# Designing a minibinder against a Uma2 family endonuclease

The surface this binder covers combines a helix, a run of strands and the loops beside them. It belongs to a Uma2 family endonuclease from Chitinophagaceae, and the sequence may represent just one domain of that protein.

Target sequence: MQSLELHKIYTPEEYFRIEEAGALRHEFINGNLIEMSGASRKHHKICKNLLRILESLLTEKGYEVFIENMKVKIEDENQYYYPDIFITKESETEENEYVQFQPELIAEVLSESTRAKDLVDKFIQYRKIKTLDYYLVVEPEKYLVLCNFKKDKEEWDMISYTEPEEIIALPKLNISISMKDIYKK

Starting binder, 69 residues: DREARFRAAQHVLRNYPGVRRRFLRFLGIRGFRGFRDDQHLYVLAYAFYYFVENDPEARALLDRFLREQ

A model of the two together, with the target as the first chain:
């Protein structure tokens, strides 16, 4: 019934060469390439809304907002991800044109192709990023945002938002985000 | 069906504190409130089904609930 797939393990150098040549983007997790899927129109709209919101609130506070084509590396050298959106302080932005290491917020917008293993891995692995204070998971098909947030150095809690009138408080960034603005058509 | 699977995950997480504690530890979450809110579980159901692959008690509880539906 099930069979083991033949897995090739790639080096980081091979990964970057494939990505530079590439028609398709991949996340790199412990030597494995994970092909990224295309995005729906709803997914795209939410990502654009988040970009606009975060730039509007955070650029003047000294943050840079990154989308789709910028990788985040987990301190484990074998893991590279493409978050839908993340922010990093301008003073902590890396010179590397393709990789950042110190996001303070990551937002992921779910897609129909989201695989259970990938979701679990991201949930666990992003918390290993010492600079990360917030990890938002956004459902495109209904008002639903899960806000994972760091209370103290290594303690994480979760709050959900389900109503259009709700405001997502991000006190460590000294901003708030409206649920209506995220889902604006 | 997907909705039945979400309801089963919700049932187990609400009614079995031991499973809930192990799942939260699996996720590294210390102070989560809201397992009584069904909307929270819509997203977490994927993570829960991955978690139960390595938790026989949770798997058995899910299977029992699904069979009884």
């Amino acid at each position: 019934m099930q069979s083991l797939e033949l897995h090739k393990i790639y080096t980081p150098e091979e990964y970057f060469r494939i990505e530079e040549a590439g028609a398709l983007r991949h996340e790199f997790i412990n030597g494995n390439l994970i092909e990224m899927s295309g995005a729906s129109r709803k997914h795209h709209k939410i990502c654009k809304n988040l970009l606009r919101i975060l730039e509007s609130l955070l650029t003047e506070k000294g943050y840079e907002v990154f989308i789709e084509n910028m990788k985040v590396k987990i301190e484990d050298e074998n893991q590279y991800y493409y978050p839908d959106i993340f922010i990093t302080k301008e003073s902590e932005t890396e010179e590397n044109e393709y990789v950042q290491f110190q996001p303070e917020l990551i937002a992921e917008v779910l897609s129909e192709s989201t695989r259970a293993k990938d979701l679990v891995d991201k949930f666990i692995q992003y918390r290993k990023i010492k600079t990360l204070d917030y990890y938002l998971v956004v459902e495109p098909e209904k008002y639903l945002v899960l806000c994972n947030f760091k209370k103290d150095k290594e303690e994480w809690d979760m709050i959900s938002y389900t109503e259009p009138e709700e405001i997502i408080a991000l006190p460590k960034l000294n901003i708030s985000i409206s649920m209506k603005d995220i889902y604006k058509k | 069906d997907r909705e039945a699977r979400f309801r089963a995950a919700q049932h187990v997480l609400r009614n079995y504190p031991g499973v809930r504690r192990r799942f939260l530890r699996f996720l590294g979450i210390r102070g989560f409130r809201g397992f009584r809110d069904d909307q929270h579980l819509y997203v977490l159901a994927y993570a829960f089904y991955y978690f139960v692959e390595n938790d026989p008690e949770a798997r058995a509880l899910l299977d029992r609930f699904l069979r009884e539906q």

All structures and binding effects here are computed estimates that only experiments could confirm. Each trial edits the binder and is compared with the baseline, the best design so far. The starting design has no reliable placement on the target, so its residues have no contacts we can trust.

## Helices 2 and 3 and their connection

Q: Trial 1 is Y50F, which removes a hydroxyl from helix 3. Is the variant expected to bind less well than the baseline?

A: Yes, weaker binding is predicted. The variant also lacks a reliable placement, so contacts cannot explain the drop.

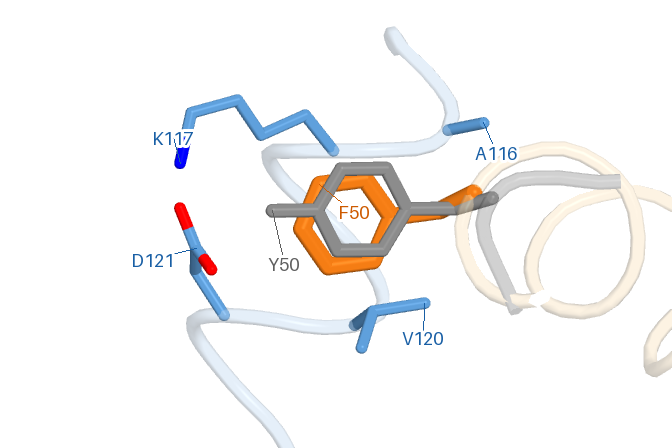
Y50F near target Ala116, Lys117 and Val120, with the old side chain gray, the new one orange and target residues blue. In every panel, a dashed line is a polar contact in that particular model; some don't hold up in repeat predictions, and the text doesn't count them.

Q: Trial 2 is F26W+I29R+Y42S+Y50F, spanning helix 2, the following loop and helix 3. Does it undermine the baseline's predicted binding?

A: No, it roughly keeps pace. Placement stays uncertain, and the baseline is unchanged.

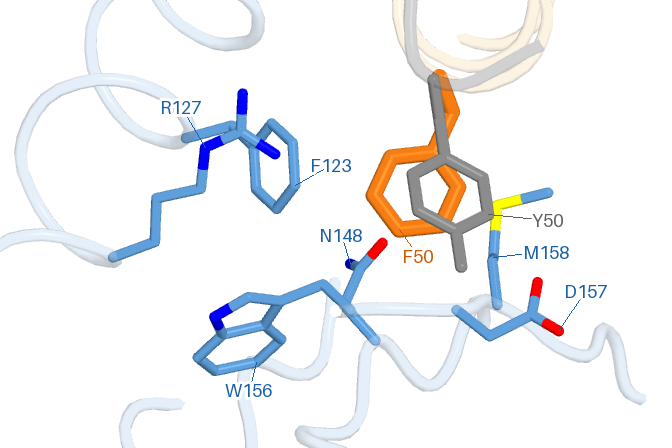
Y50F, with the old binder laid onto the new pose, and target Phe123, Arg127 and Trp156.

Q: Trial 3, F26N+L27A+R30M, removes two large nonpolar side chains from helix 2 and a charge from the loop. How does predicted binding shift, if at all?

A: It shifts downward. With no dependable pose, no lost contact or single edit can be blamed.

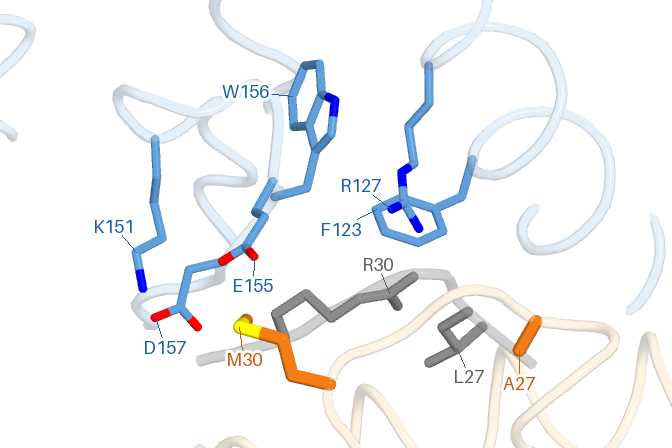
R30M and L27A with target Phe123, Arg127, Glu155 and Asp157.

Q: Trial 4, Y42M, trades an aromatic ring in helix 3 for a flexible chain. Before I order it, is it expected to hurt binding?

A: Yes, predicted binding suffers. The binder still finds no settled position, leaving the cause unclear.

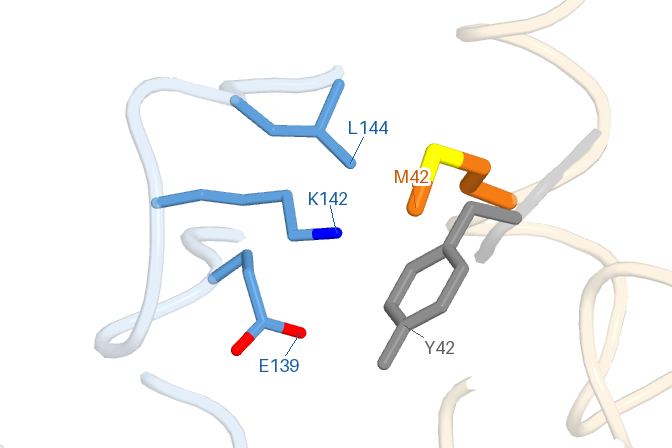
Y42M with target Glu139, Lys142 and Leu144.

Q: Trial 5, L27K, puts a positive charge in helix 2. Would ordering it give me a better predicted binder?

A: No, a worse one. Replacing a nonpolar side chain with lysine may be costly, but no trustworthy pose supports that guess.

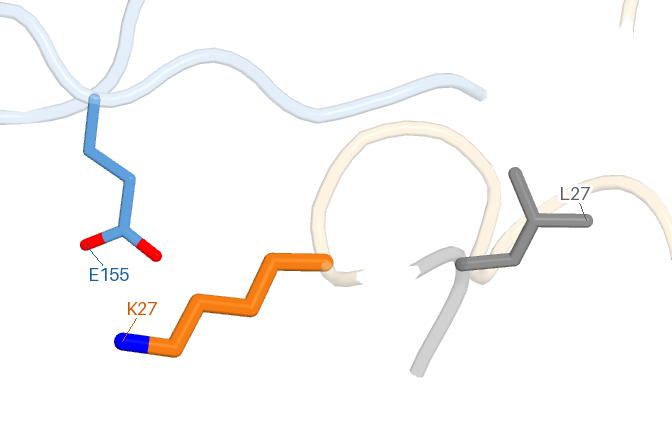
L27K, with the old binder laid onto the new pose, and target Glu155.

## Around the binder's loop

Q: Trial 6, G31R, replaces a flexible loop glycine. Would it strengthen the modelled grip?

A: Yes, predicted binding strengthens, and the binder now has a credible pose. The backbone of Arg31 hydrogen-bonds to target Asp157 and to the backbone of target Met158. Arginine may favor an extended shape that pairs with this strand, and its charge suits the nearby aspartate. G31R enters the baseline.

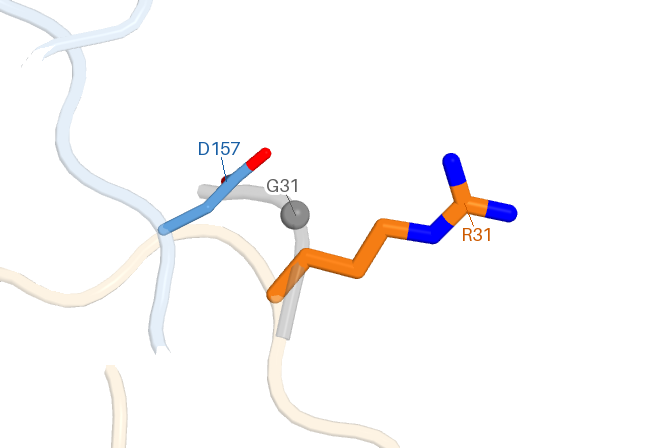
G31R with target Asp157.

Q: Trial 7 is F32H, at a loop phenylalanine resting against target Met158 and Ser160. Is this variant expected to bind less well than the baseline?

A: Yes, far weaker binding is predicted, and the pose becomes unreliable. Histidine is smaller and more polar, so it probably covers the nonpolar methionine poorly.

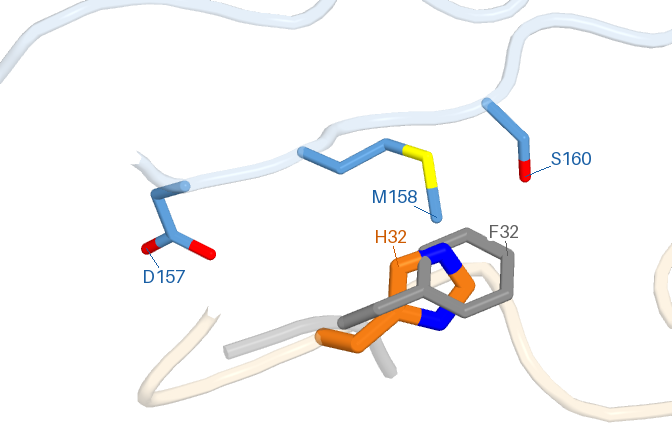
F32H with target Asp157, Met158 and Ser160.

Q: Trial 8 is L27I+I29V+R30L+Y50F. Leu27 touches target Phe123, Ile29 touches target Asp157 and Met158, and Tyr50 touches target Ala116, Lys117 and Val120. Arg30, though close to the like charge of target Lys151, forms salt bridges with target Glu155 and Asp157 and pairs with the backbone of target Trp156. Does the set undermine what the baseline does well?

A: Yes, it severely undermines predicted binding, and no dependable pose remains. Leucine cannot form Arg30's salt bridges, a plausible cause, although the edits cannot be separated.

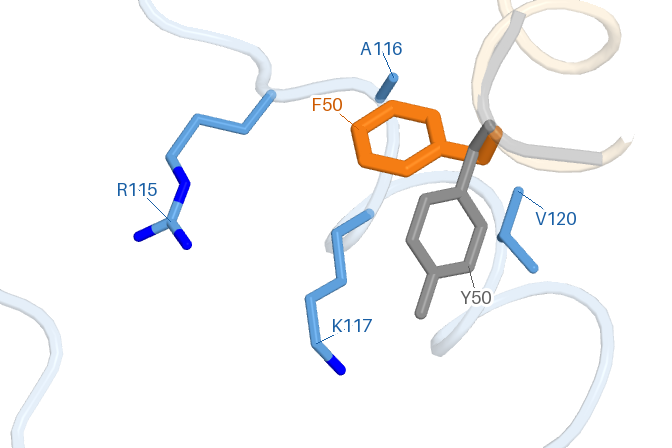
Y50F, with the variant laid onto the earlier design's pose, and target Ala116, Lys117 and Val120.

## Helix 3 and the residues leading into it

Q: Trial 9 is R33V+H40V+Y46I. Loop residue Arg33 has no lasting target contact. In helix 3, His40 hydrogen-bonds to target Ser160 and touches target Thr162, while Tyr46 only grazes target Ala116 and Leu119. How does predicted binding shift?

A: It shifts upward. Val33 pairs with the backbone of target Met158 and Ser160 and touches target Ile159. Val40 gives up the hydrogen bond but meets target Leu146 and Ser160, and Ile46 settles against Ala116 and Leu119. Elsewhere, binder Gln39 reaches target Lys142, while binder Leu44 leaves Leu146.

Valine favors strand geometry, so longer backbone pairing and closer nonpolar packing may both contribute. All three edits are kept, with the credit undivided.

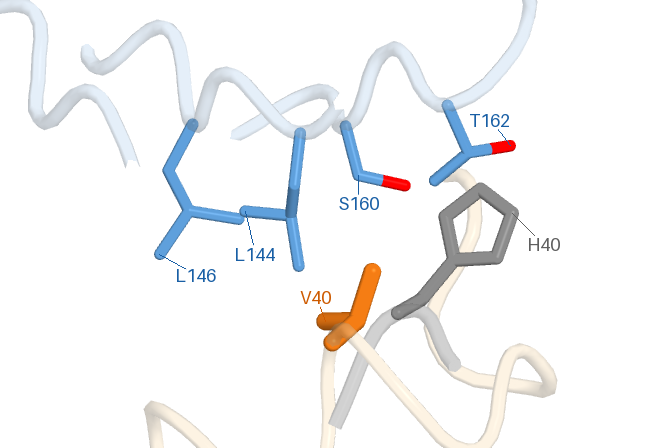
H40V with target Leu144, Leu146, Ser160 and Thr162.

Q: Trial 10 is Q39D, at the helix 3 glutamine touching target Lys142. Before it goes on the order sheet, is it expected to hurt binding?

A: No, it is predicted to help. Asp39 keeps the contact and adds a salt bridge to Lys142, the likely source of the gain. Binder Ile29, Phe32 and Leu44 pick up target Phe123, Ile159 and Met158 respectively, although Val33 loses its backbone pairing and its Ile159 contact. Q39D joins the baseline.

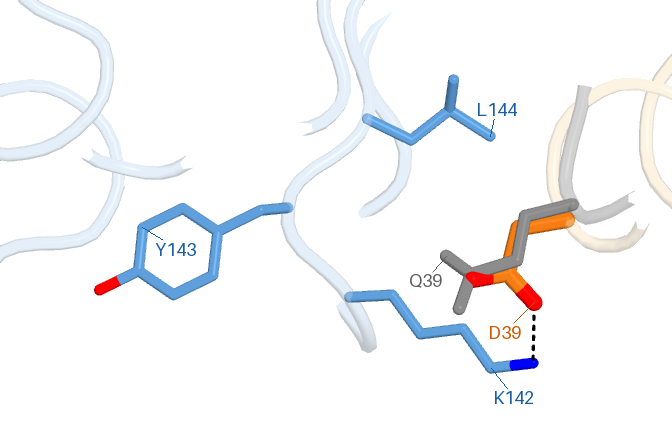
Q39D with target Lys142, Tyr143 and Leu144.

Q: Trial 11 is H11S+F35M+R36E+V43L. His11 in helix 1 and loop residues Phe35 and Arg36 make no lasting target contact, while Val43 in helix 3 touches target Leu110 and Leu144. Would ordering this give me a better predicted binder?

A: Yes, a better one. Leu43 keeps both contacts and also reaches target Leu119 and Leu146. Met35 only brushes target Ser160, and Ser11 and Glu36 stay out of steady contact. Val33 regains its pairing and Ile159 contact, while Ile29 loses Phe123 and Phe32 loses Ile159 and Ser160.

The longer side chain at 43 plausibly fills the target's leucine cluster better, but it is not tested alone. All four edits carry forward.

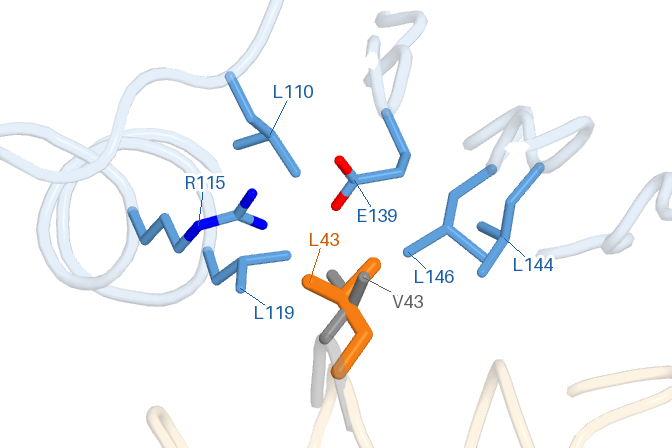
V43L with target Leu110, Leu119, Leu144 and Leu146.

## The loop and its flanking helices

Q: Trial 12 is L27F+V33L+D37P+I46V. Leu27's backbone hydrogen-bonds to target Arg127, and Val33 pairs with target Met158 and Ser160. Loop residue Asp37 touches target Thr162, and Ile46 touches target Arg115 and Ala116. Would the set strengthen the modelled grip?

A: No, it greatly weakens the predicted grip. Phe27 keeps its hydrogen bond and gains target Val120, Phe123 and Ile124. However, Leu33 loses the Ser160 pairing despite reaching target Phe149, Pro37 only skims Thr162, and Val46 loses Arg115. Binder Gly34 loses its bond to Ser160, Phe26 and Leu43 each shed some packing, and Arg31 approaches the like charge of target Lys151. A disturbed loop may outweigh the new nonpolar contacts.

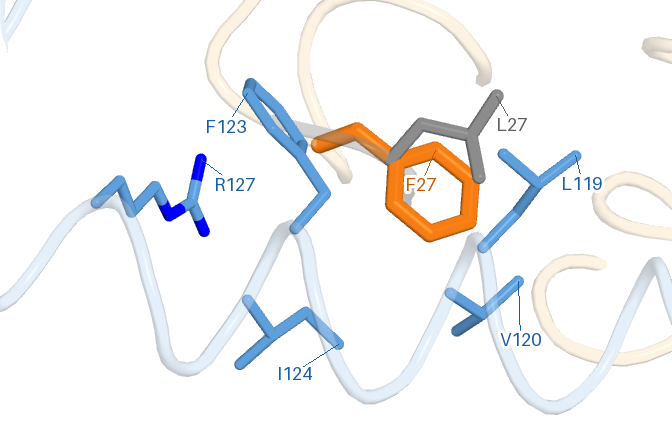
L27F with target Val120, Phe123, Ile124 and Arg127.

Q: Trial 13 is F26W+F32V+L44G. Phe26 touches target Val120, Phe32 lies against target Leu146 and Met158, and Leu44 has no steady target contact. Is the variant expected to bind less well than the baseline?

A: Yes, much weaker binding is predicted, with no reliable placement. Valine offers less surface than phenylalanine and glycine may destabilize helix 3, but this trial cannot apportion the loss.

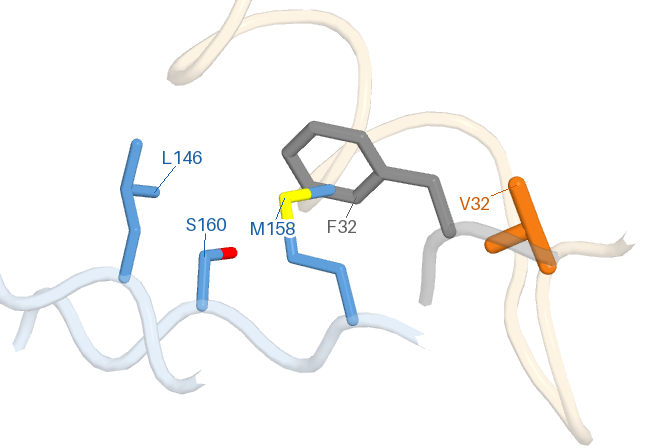
F32V with target Leu146, Met158 and Ser160.

Q: Trial 14 is F32V alone, at the ring touching target Leu146 and Met158. Does it undermine the baseline's predicted binding?

A: Yes, though less than the previous set. Val32 keeps Met158 but no longer reaches Leu146. New contacts, including a salt bridge from Arg31 to target Asp157, do not compensate. Together with F32H, this suggests that the position needs both bulk and nonpolar character. The steeper fall in trial 13 probably involves F26W, L44G or both.

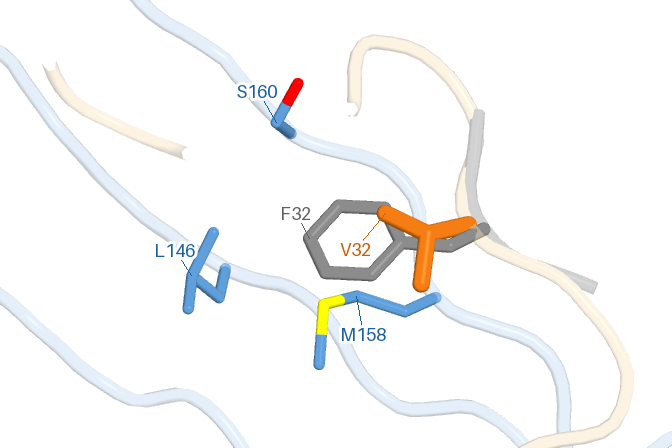
F32V with target Leu146, Met158 and Ser160.

Q: Trial 15 is D37P alone, at the loop aspartate touching target Thr162. How does predicted binding shift?

A: It shifts sharply downward. Pro37 still touches Thr162 and Arg31 gains a salt bridge to target Asp157, but binder Val33 and Gly34 lose their backbone bonds to target Ser160. Proline's rigid ring probably bends the loop away from the strand. Those same bonds vanish in trial 12, so D37P could explain much of that result.

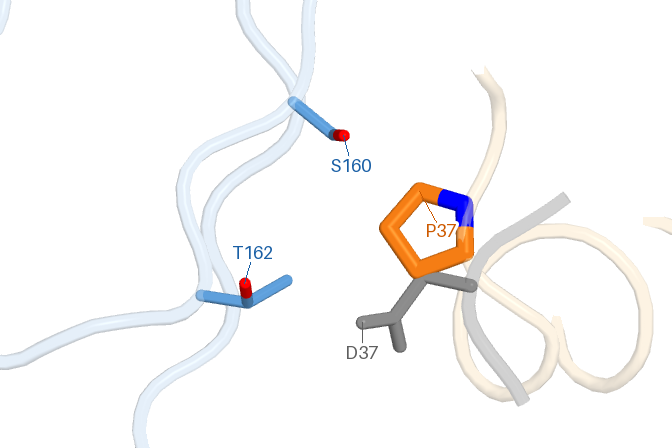
D37P with target Ser160 and Thr162.

Q: Trial 16 is L27I+I29L+R31S. Leu27 bonds through its backbone to target Arg127, Ile29 touches target Asp157 and Met158, and Arg31 makes backbone bonds to those same two residues. Before I order it, is it expected to hurt binding?

A: Yes, predicted binding suffers badly, and the placement becomes uncertain. Losing the arginine that first gave a credible pose is a reasonable suspect, though the other edits may contribute.

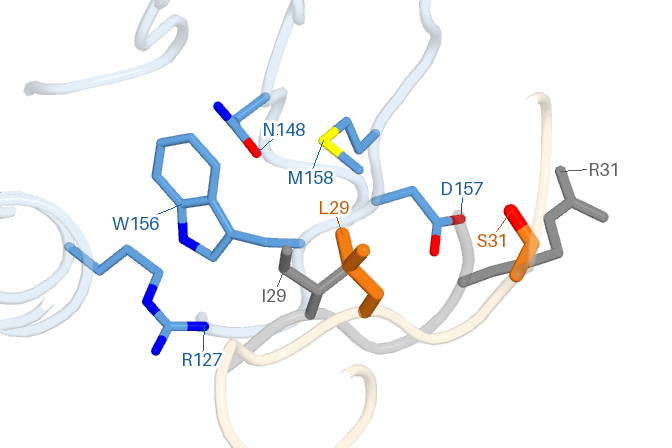
I29L and R31S with target Trp156, Asp157 and Met158.

Q: Trial 17 is F26V+R31K+F32E+I46M. Phe26 touches target Val120, Arg31 bonds to target Asp157 and Met158, Phe32 covers target Leu146 and Met158, and Ile46 meets target Arg115 and Ala116. Would ordering it give me a better predicted binder?

A: No, a far worse one, without a dependable pose. Glutamate at 32 would put a charge against nonpolar side chains, a likely penalty. The set cannot tell us whether lysine alone could replace Arg31.

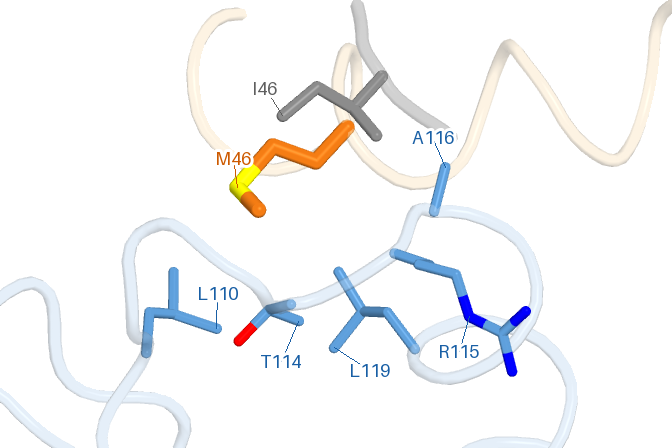
I46M with target Leu110, Arg115, Ala116 and Leu119.

## The whole interface

The best design comes from trial 11 and carries H11S+G31R+R33V+F35M+R36E+Q39D+H40V+V43L+Y46I. It is predicted to bind far better than the start, with a confidently modelled interface.

Final sequence: DREARFRAAQSVLRNYPGVRRRFLRFLGIRRFVGMEDDDVLYLLAIAFYYFVENDPEARALLDRFLREQ

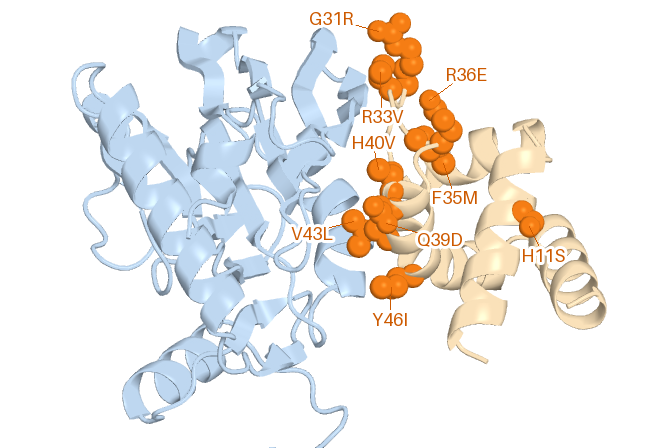
The final complex, with the target pale blue, the binder pale orange and side chains that differ from the start as orange spheres.

The predictions favor a binder loop that pairs with the target's backbone from Trp156 to Ser160, using positions 30, 31, 33 and 34. They favor arginine at 31 and a large nonpolar ring at 32, over target Leu146 and Met158. Arg30 meets target Glu155 and Asp157, and Val33 suits the strand pairing, though neither is tested alone.

In helix 3, the predictions favor aspartate at 39, opposite target Lys142. Support for nonpolar Val40, Leu43 and Ile46 comes from combined edits, with Leu43 set among the target's leucines. Binder Phe26 and Tyr50 add contacts with the target helix, and Leu27's backbone holds target Arg127.

The predictions argue against a smaller or polar side chain at 32, proline at 37, and combinations that replace Arg30 or Arg31. They also show that extra contacts elsewhere need not make up for a disrupted loop.